# A nanobody against a clostridial 8-oxo-dGTP diphosphatase

The surface covered by this nanobody lay near the C terminus of its target, an 8-oxo-dGTP diphosphatase from Clostridia. It consisted of two helical stretches and the loop between them, with an earlier part of the chain at one edge.

Target sequence: MAEYWDIYNKNFEKINKRVKRGDKLEDDEYHLVINAWIVNSKGEFLITQRVATKPHPLMWECTGGSAIEGDNPLDACVREIKEEVGLDIDVKTARHIGTTIRYYKNCPDILDVWLFKSDADISEITIQEEEVNDVMWADKKKILDLHYAGKFEANAFFGDVISKSEF

Starting nanobody: QVQLQESGGGLVQAGGSLRLSCAASGNIDSIESYGWYRQAPGKEREFVAGIIGGDTIYADSVKGRFTISRDNAKNTVYLQMNSLKPEDTAVYYCAAIRIDGRLYYWGQGTQVTVSS

Folding the sequences together gives this model.
Amino acid sequence: MAEYWDIYNKNFEKINKRVKRGDKLEDDEYHLVINAWIVNSKGEFLITQRVATKPHPLMWECTGGSAIEGDNPLDACVREIKEEVGLDIDVKTARHIGTTIRYYKNCPDILDVWLFKSDADISEITIQEEEVNDVMWADKKKILDLHYAGKFEANAFFGDVISKSEF
Amino acid sequence: QVQLQESGGGLVQAGGSLRLSCAASGNIDSIESYGWYRQAPGKEREFVAGIIGGDTIYADSVKGRFTISRDNAKNTVYLQMNSLKPEDTAVYYCAAIRIDGRLYYWGQGTQVTVSS
């Protein structure tokens, strides 16, 4: 089943074009990628570890992924959270952190970063085993330890999220 | 391309202080965090201190003695090292870590030698 991406211009506006996932994008064309951070009432973040068999093996990260055709940013966040960690996140808790462009060769993207709230217990988490090796609630200290050990995939606004985010 | 230039190393007696500087230039908008690492002879490079956003983090062995700071106007990161011990002797490296957390830029290193 082929997935398609809606295409955006540099001003974060959809243009009337879609591209098959994995195909080369033209200059000044971008697809949408989201990062969805989740914080609990203890100030911990839900982070997942990538499987050993995929690129960037065993790196820790927040939930994220490419938006598909028809997604707005929050649709993509809700879908990716459900797929990766099995949570039905309350979209009303969403807070926009920031948006930026990443200039990857042949596949540039717009990274859109959001924060959600959830007090789900670890027992309520169901990981997508094809993509996720492990999951935990991690405080700021743990995430920074992973980052400086080269084991955390930090993206734009990472410092702002972990420094300033409250339940 | 990001270039890092360390300075401020040298020879100091135990109990003394040094301040290391790391001047960053080039495409620094892509940098998410900065850190100091060190490598003693025959040992692996180890983390010393990091700064990201408004947060700092330290290895246990230096906590309370070292302070990392940043001057955004000068694009310079500092490591204030107080109460130095002979075991702090190492080459100290500045690192800049890209937004994606996978690409590190390293300085050339500056030697710190603490004599007893």
């Amino acid at each position: 089943m082929a997935e398609y991406w809606d295409i955006y211009n540099k001003n974060f506006e959809k243009i009337n074009k879609r591209v098959k996932r994995g195909d080369k994008l033209e200059d000044d064309e971008y697809h949408l990628v989201i990062n969805a951070w989740i914080v609990n009432s203890k100030g911990e973040f839900l982070i997942t570890q990538r499987v050993a068999t995929k690129p960037h093996p065993l790196m820790w990260e927040c939930t994220g992924g490419s938006a598909i055709e028809g997604d707005n940013p929050l649709d993509a966040c809700v879908r990716e959270i459900k797929e990766e960690v099995g949570l039905d996140i309350d979209v009303k808790t969403a807070r926009h952190i920031g948006t930026t462009i990443r200039y990857y060769k042949n596949c540039p993207d717009i990274l859109d970063v959001w924060l959600f709230k959830s007090d789900a217990d670890i027992s309520e988490i169901t990981i997508q085993e094809e993509e996720v090796n492990d999951v935990m609630w991690a405080d700021k200290k743990k995430i920074l330890d992973l980052h400086y050990a080269g084991k955390f995939e930090a993206n734009a606004f990472f410092g702002d999220v972990i420094s300033k985010s409250e339940f | 391309q990001v270039q890092l230039q360390e300075s401020g190393g040298g020879l100091v007696q135990a109990g003394g202080s040094l301040r290391l500087s790391c001047a960053a230039s080039g495409n620094i908008d892509s940098i998410e965090s900065y850190g100091w690492y060190r490598q003693a002879p025959g040992k692996e490079r180890e983390f010393v201190a990091g700064i990201i956003g408004g947060d700092t983090i330290y290895a246990d062995s230096v906590k309370g003695r070292f302070t990392i700071s940043r001057d955004n106007a000068k694009n310079t990161v500092y490591l204030q090292m107080n109460s130095l011990k002979p075991e702090d002797t190492a080459v100290y490296y500045c690192a800049a870590i890209r937004i994606d957390g996978r690409l590190y830029y390293w300085g050339q290193g500056t030697q710190v030698t603490v004599s007893s």

All structures and binding outcomes described here came from computation, and none was measured. Residues were numbered sequentially along each chain, without an antibody numbering scheme, and CDR1, CDR2 and CDR3 denote the nanobody's binding loops. At each step a script made replacements in the best design so far, called the reference, and the result was compared with that reference.

## Step 1: Serine in place of Ile99

In the binder's CDR3, serine was put in place of Ile99, which had packed against the target's Ala156 and shared a backbone hydrogen bond with its Asn155.

Predicted binding was essentially unchanged, and the starting design remained the reference. Serine lost the packing but kept the hydrogen bond, which needs no particular side chain. The isoleucine side chain apparently contributed little.

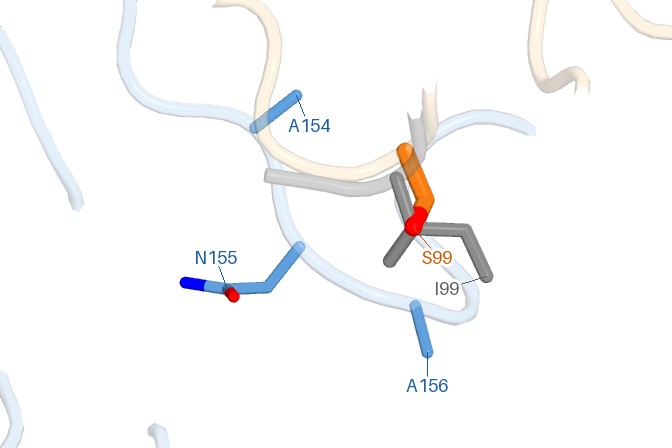
Serine in place of Ile99 near the target's Ala154, Asn155 and Ala156, with the old side chain gray, the new one orange and target residues blue. Each close-up shows one of several predicted models, with close polar atoms joined by dashes; the text goes by what most predictions agree on, which may be fewer bonds.

## Step 2: Phenylalanine in place of Ser33, tyrosine in place of Asp55

The binder received phenylalanine in place of Ser33 in CDR1 and tyrosine in place of Asp55 in CDR2. Ser33 had hydrogen-bonded to the target's His147. Asp55 had lain against the target's Lys140 and Ser163, forming a salt bridge with the first and a hydrogen bond with the second.

The modelled interaction got much weaker, and the pair was discarded. The nanobody could no longer be placed on the target with confidence, so there were no new contacts to read. Either large ring might have crowded the interface.

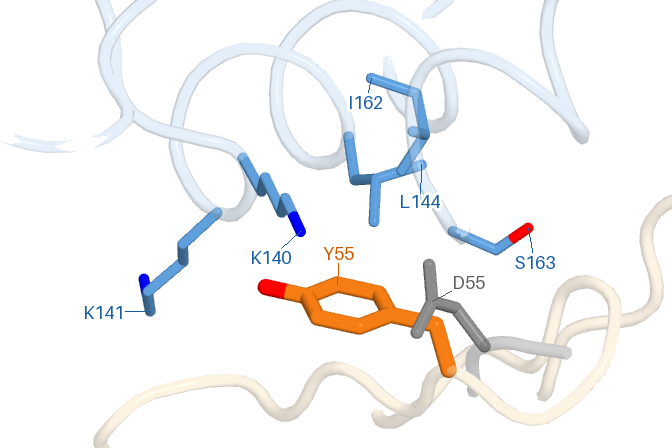
Tyrosine in place of Asp55, with the target's Lys140, Lys141, Leu144, Ile162 and Ser163.

## Step 3: Alanine in place of Gly35

Alanine in place of Gly35 added a methyl group to a CDR1 position that had only grazed the target's Tyr148.

This design was predicted to bind more weakly and was dropped. Alanine did pack against Tyr148, but an added contact need not be favorable. The glycine may have left room that the ring needed.

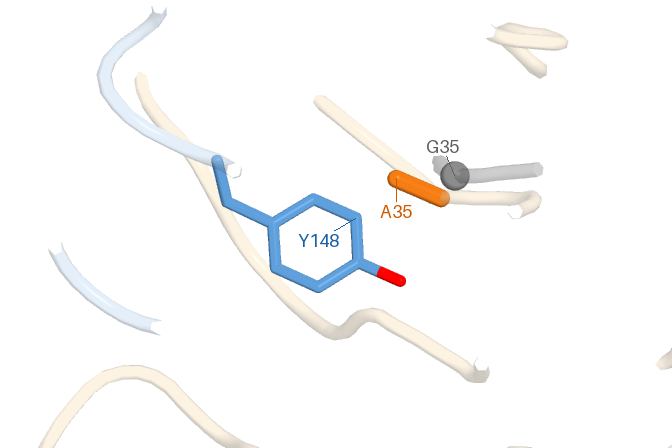
Alanine in place of Gly35 beside the target's Tyr148.

## Step 4: Phenylalanine in place of Tyr104

Phenylalanine in place of Tyr104 removed a hydroxyl from CDR3. The tyrosine had rested on the target's Gly150 and hydrogen-bonded to the backbone at His147 and Gly150.

Predicted affinity was higher, and this became the reference. The ring stayed on Gly150 while the hydrogen bonds disappeared, so the contacts alone did not explain the gain. Perhaps those bonds had not repaid the cost of stripping water from the hydroxyl.

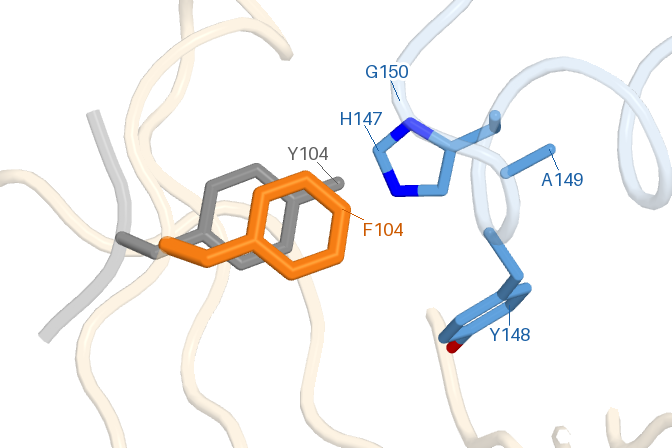
Phenylalanine in place of Tyr104, with the target's His147, Tyr148, Ala149 and Gly150.

## Step 5: Arginine in place of Gly53, valine in place of Asp55

CDR2 took arginine in place of Gly53 and valine in place of Asp55. The glycine had made no consistent contact, while the aspartate had held its salt bridge to the target's Lys140 and its hydrogen bond to Ser163.

Predicted binding was much stronger, and both replacements were carried forward. Arg53 lay across the target's Gly159 and formed a salt bridge with Asp160, while Val55 packed against Ser163. Reaching more of this helix plausibly helped, though this step alone could not divide the credit.

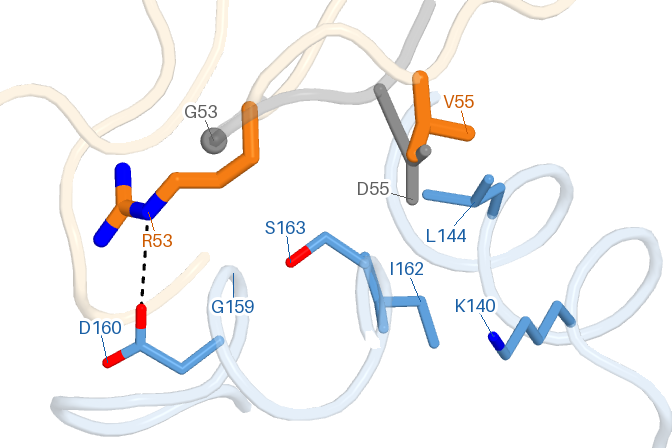
Arginine in place of Gly53 and valine in place of Asp55, with the target's Lys140, Leu144, Gly159, Asp160, Ile162 and Ser163.

## Step 6: Leucine in place of Arg102

Leucine was tried in place of Arg102, a CDR3 residue that had touched the target's His56, Met59 and Glu153 and formed a salt bridge with that glutamate.

Predicted affinity hardly moved, so the reference stood. Leucine still packed against His56 and Glu153, but the salt bridge and Met59 contact were gone, and the binder's Glu32 lost its packing on the target's Phe158. The charge pair seemed dispensable, as can happen where water competes for both partners.

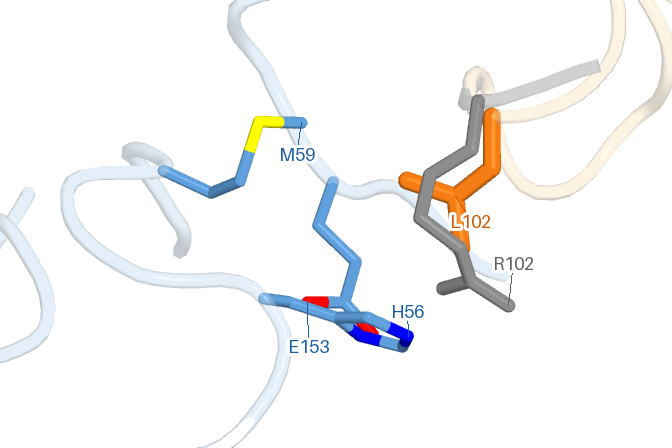
Leucine in place of Arg102, with the target's His56, Met59 and Glu153.

## Step 7: Aspartate in place of Glu32 and of Val55

Aspartate went in place of both Glu32 in CDR1 and Val55 in CDR2. Glu32 had packed against the target's Phe158 and hydrogen-bonded to the backbone of Gly159, and Val55 had rested on its Ser163.

Predicted binding was weaker, and neither replacement was kept. Asp55 touched the target's Ser163 and regained the Lys140 salt bridge, whereas the shorter Asp32 scarcely reached Phe158 or Gly159. That lost reach was a plausible cause, although the two replacements were not separated here.

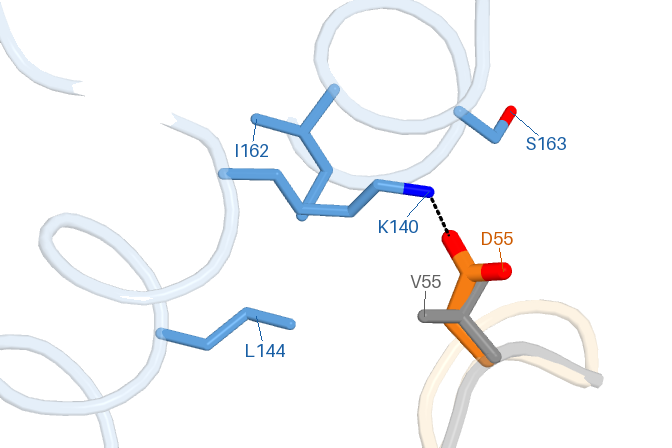
Aspartate in place of Val55, with the target's Lys140, Leu144, Ile162 and Ser163.

## Step 8: Asparagine in place of Gly101

Asparagine was introduced in place of Gly101, which had brushed the target's His147, Gly150, Phe152 and Ala154 from CDR3.

The modelled interaction stayed about as strong, and the reference was retained. Asparagine found no lasting partner, but contacts shifted elsewhere. The binder's Ile57 gained packing on the target's Asp145, and its Ile99 on Ala154 and Phe158. Meanwhile the binder's Glu32 lost its hold on Phe158 and Gly159, and its Asp100 lost a backbone hydrogen bond to Ala154. These changes may have roughly cancelled.

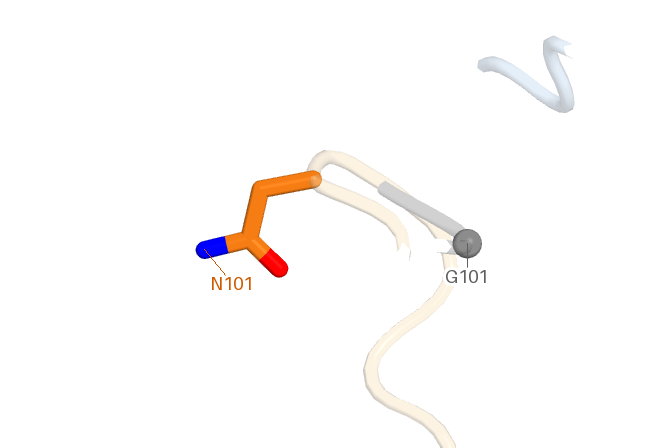
Asparagine in place of Gly101, with the old binder laid onto the new pose and no target residue close enough to be drawn.

## Step 9: Methionine in place of Val55

Methionine in place of Val55 lengthened the CDR2 side chain that had packed against the target's Ser163.

The variant was predicted to bind about as tightly as the reference, and valine stayed. Methionine reached the target's Ile162 as well as Ser163, but extra nonpolar contact here evidently counted for little.

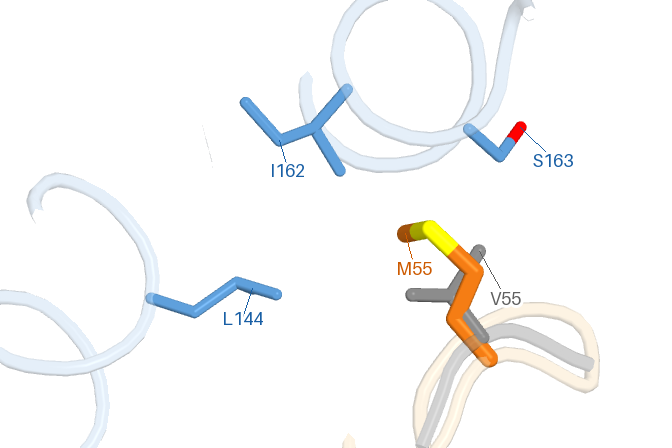
Methionine in place of Val55, with the target's Leu144, Ile162 and Ser163.

## Step 10: Aspartate in place of Ile51

Aspartate was placed in CDR2 in place of Ile51, whose backbone had hydrogen-bonded to the target's Tyr148.

Predicted affinity was lower, and the replacement was rejected. The hydrogen bond survived, leaving no explanation in the contacts. This position commonly packs into a nanobody's own fold, where a charge could have unsettled CDR2.

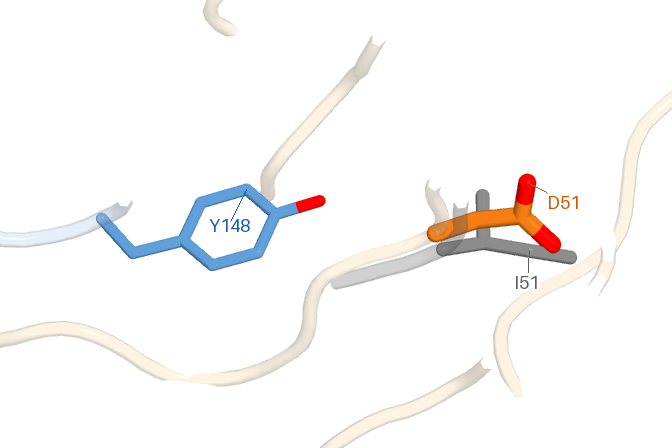
Aspartate in place of Ile51 near the target's Tyr148.

## Step 11: Aspartate in place of Val55

Aspartate in place of Val55, the binder residue resting on the target's Ser163, was now tested alone.

There was no real change in predicted binding, and the reference kept valine. Aspartate packed against Ser163, hydrogen-bonded to it and restored the salt bridge to the target's Lys140. Since the two residues performed alike, the gain in step 5 probably came from Arg53, and the loss in step 7 from Asp32.

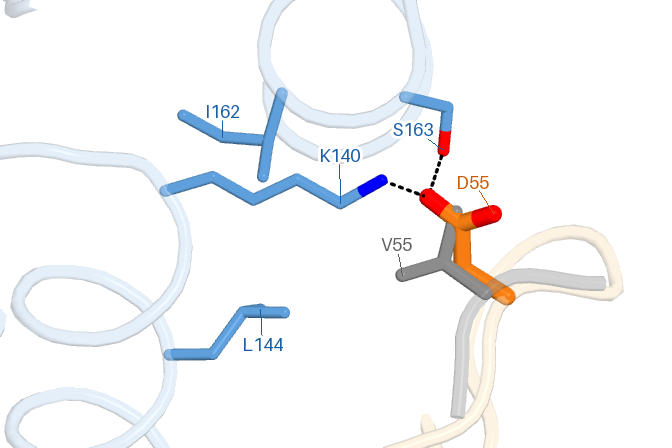
Aspartate alone in place of Val55, with the target's Lys140, Leu144, Ile162 and Ser163.

## Step 12: Glutamine in place of Arg53

Glutamine in place of Arg53 removed the charge from a CDR2 residue that had covered the target's Gly159 and paired with its Asp160.

Predicted affinity was about the same, so arginine remained. Glutamine still covered Gly159 and made hydrogen bonds to the target's Asp160 and Ser163. The position seemed to need a side chain with enough reach and a polar tip, charged or not.

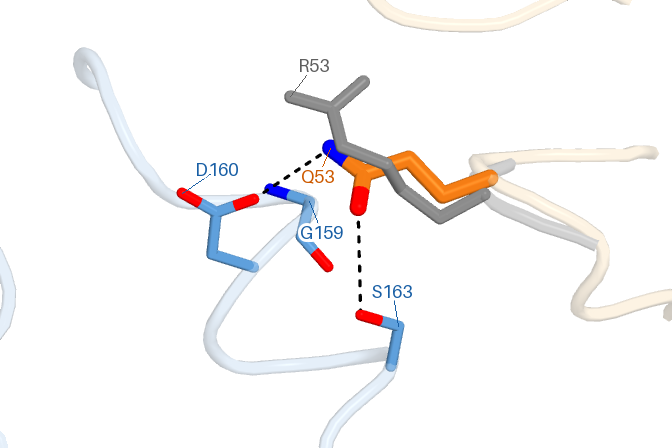
Glutamine in place of Arg53, with the target's Gly159, Asp160 and Ser163.

## Step 13: Asparagine in place of Ile97

In CDR3, asparagine went in place of Ile97, which had packed against the target's His147 and Tyr148.

The design was predicted to bind far more weakly and was set aside. Asparagine touched His147 but no longer Tyr148. The binder's Phe104 shifted from the target's Gly150 to His147, its Asp100 lost the backbone bond to Ala154, and its Ile57 picked up contact with Lys141. A polar amide was probably a poor substitute for hydrocarbon against these rings, and the disturbance appeared to spread along CDR3.

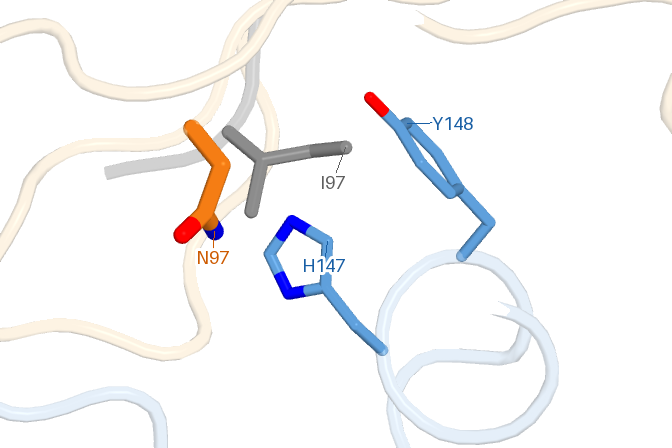
Asparagine in place of Ile97, with the target's His147 and Tyr148.

## Step 14: Histidine in place of Glu32

Histidine was tested in place of Glu32, the CDR1 residue that had lain against the target's Phe158 and hydrogen-bonded to the Gly159 backbone.

The modelled interaction got weaker, and the reference was unchanged. Histidine kept the Phe158 contact but lost the hydrogen bond and gained nothing in exchange. Its rigid, polar ring may have fitted this spot poorly.

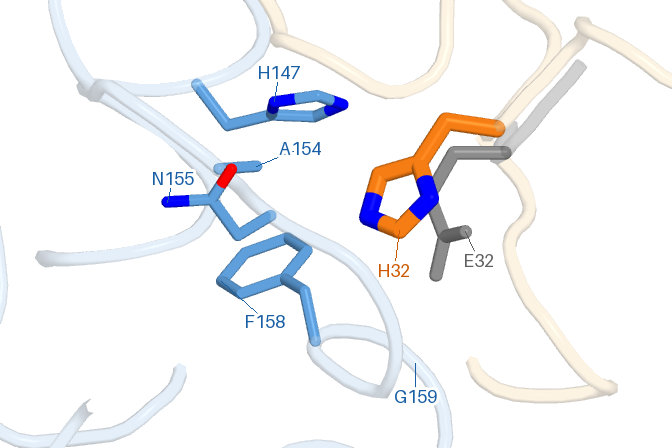
Histidine in place of Glu32, with the target's His147, Ala154, Asn155, Phe158 and Gly159.

## Step 15: Leucine in place of Glu32

Leucine in place of Glu32 put a nonpolar side chain where the glutamate had contacted the target's Phe158 and Gly159.

This variant was predicted to bind more tightly and became the reference. Leucine packed against both His147 and Phe158 of the target, and the binder's Ile99 recovered its backbone hydrogen bond with Asn155. The bond to Gly159 was thus not essential. Nonpolar packing against both rings likely more than replaced it, something neither aspartate nor histidine had offered.

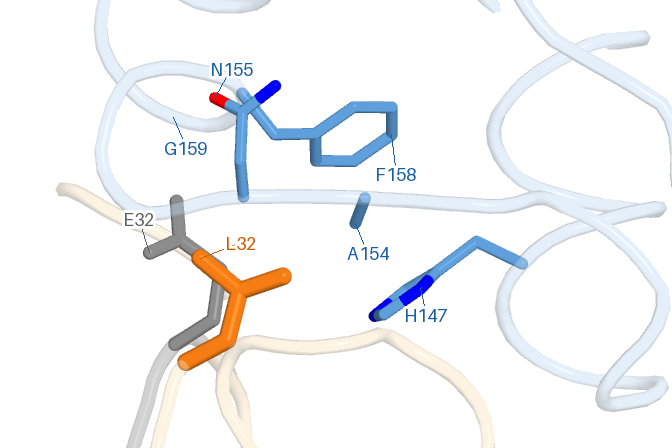
Leucine in place of Glu32, with the target's His147, Ala154, Asn155, Phe158 and Gly159.

## Step 16: Leucine in place of Ile97, lysine in place of Asp100

CDR3 received leucine in place of Ile97 and lysine in place of Asp100. Ile97 had packed against the target's His147 and Tyr148, and Asp100 had shared a backbone hydrogen bond with its Ala154.

Predicted binding was weaker, and the pair was not adopted. Both new residues kept the old contacts, but the binder's Ile99 lost its bond to the target's Asn155, and its Arg102 lost packing on Glu153. Either the altered branching or the reversed charge could have nudged the loop.

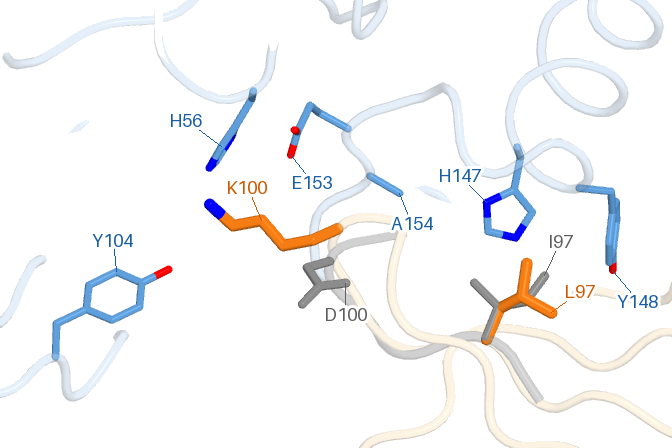
Leucine in place of Ile97 and lysine in place of Asp100, with target residues including His56, His147, Tyr148, Glu153 and Ala154.

## The best design

The best design was the one from step 15, carrying Leu32, Arg53, Val55 and Phe104. Its predicted binding was much stronger than that of the starting nanobody, and its interface was modelled with confidence.

Final sequence: QVQLQESGGGLVQAGGSLRLSCAASGNIDSILSYGWYRQAPGKEREFVAGIIRGVTIYADSVKGRFTISRDNAKNTVYLQMNSLKPEDTAVYYCAAIRIDGRLFYWGQGTQVTVSS

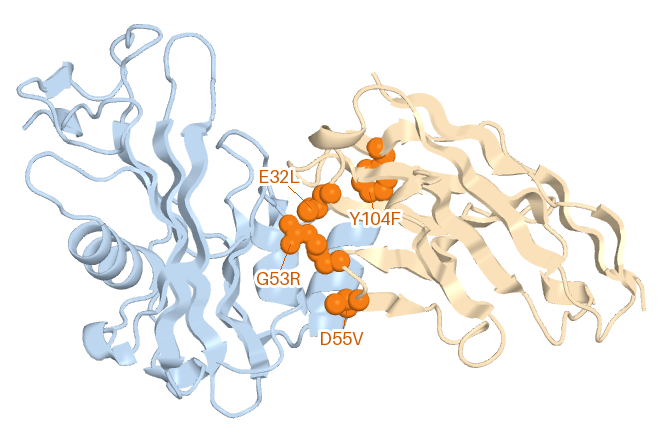
The final complex, with the target pale blue, the binder pale orange and side chains that differ from the start as orange spheres.

## What this target wanted from a binder

The predictions favored an interface built around the target's His147, Tyr148 and Phe158, with nonpolar binder side chains against these rings: isoleucine at 97 and leucine at 32. Tyr148 was also held by the binder's Phe47 and Ile57 and by hydrogen bonds from Tyr34, Tyr37 and Ile51, though of these only Ile51 was varied. Nearby, the predictions preferred glycine at binder position 35 and phenylalanine over tyrosine at 104.

At binder position 53 they favored a long side chain with a polar tip, arginine or glutamine, reaching over the target's Gly159 to Asp160. Positions 55, 99, 101 and 102 tolerated the single replacements tried, and no salt bridge tested appeared essential.

The predictions argued against asparagine at binder position 97, aspartate at 51, alanine at 35, and histidine or probably aspartate at 32. They also disfavored phenylalanine at 33 with tyrosine at 55, and leucine at 97 with lysine at 100, without showing which member of either pair was responsible.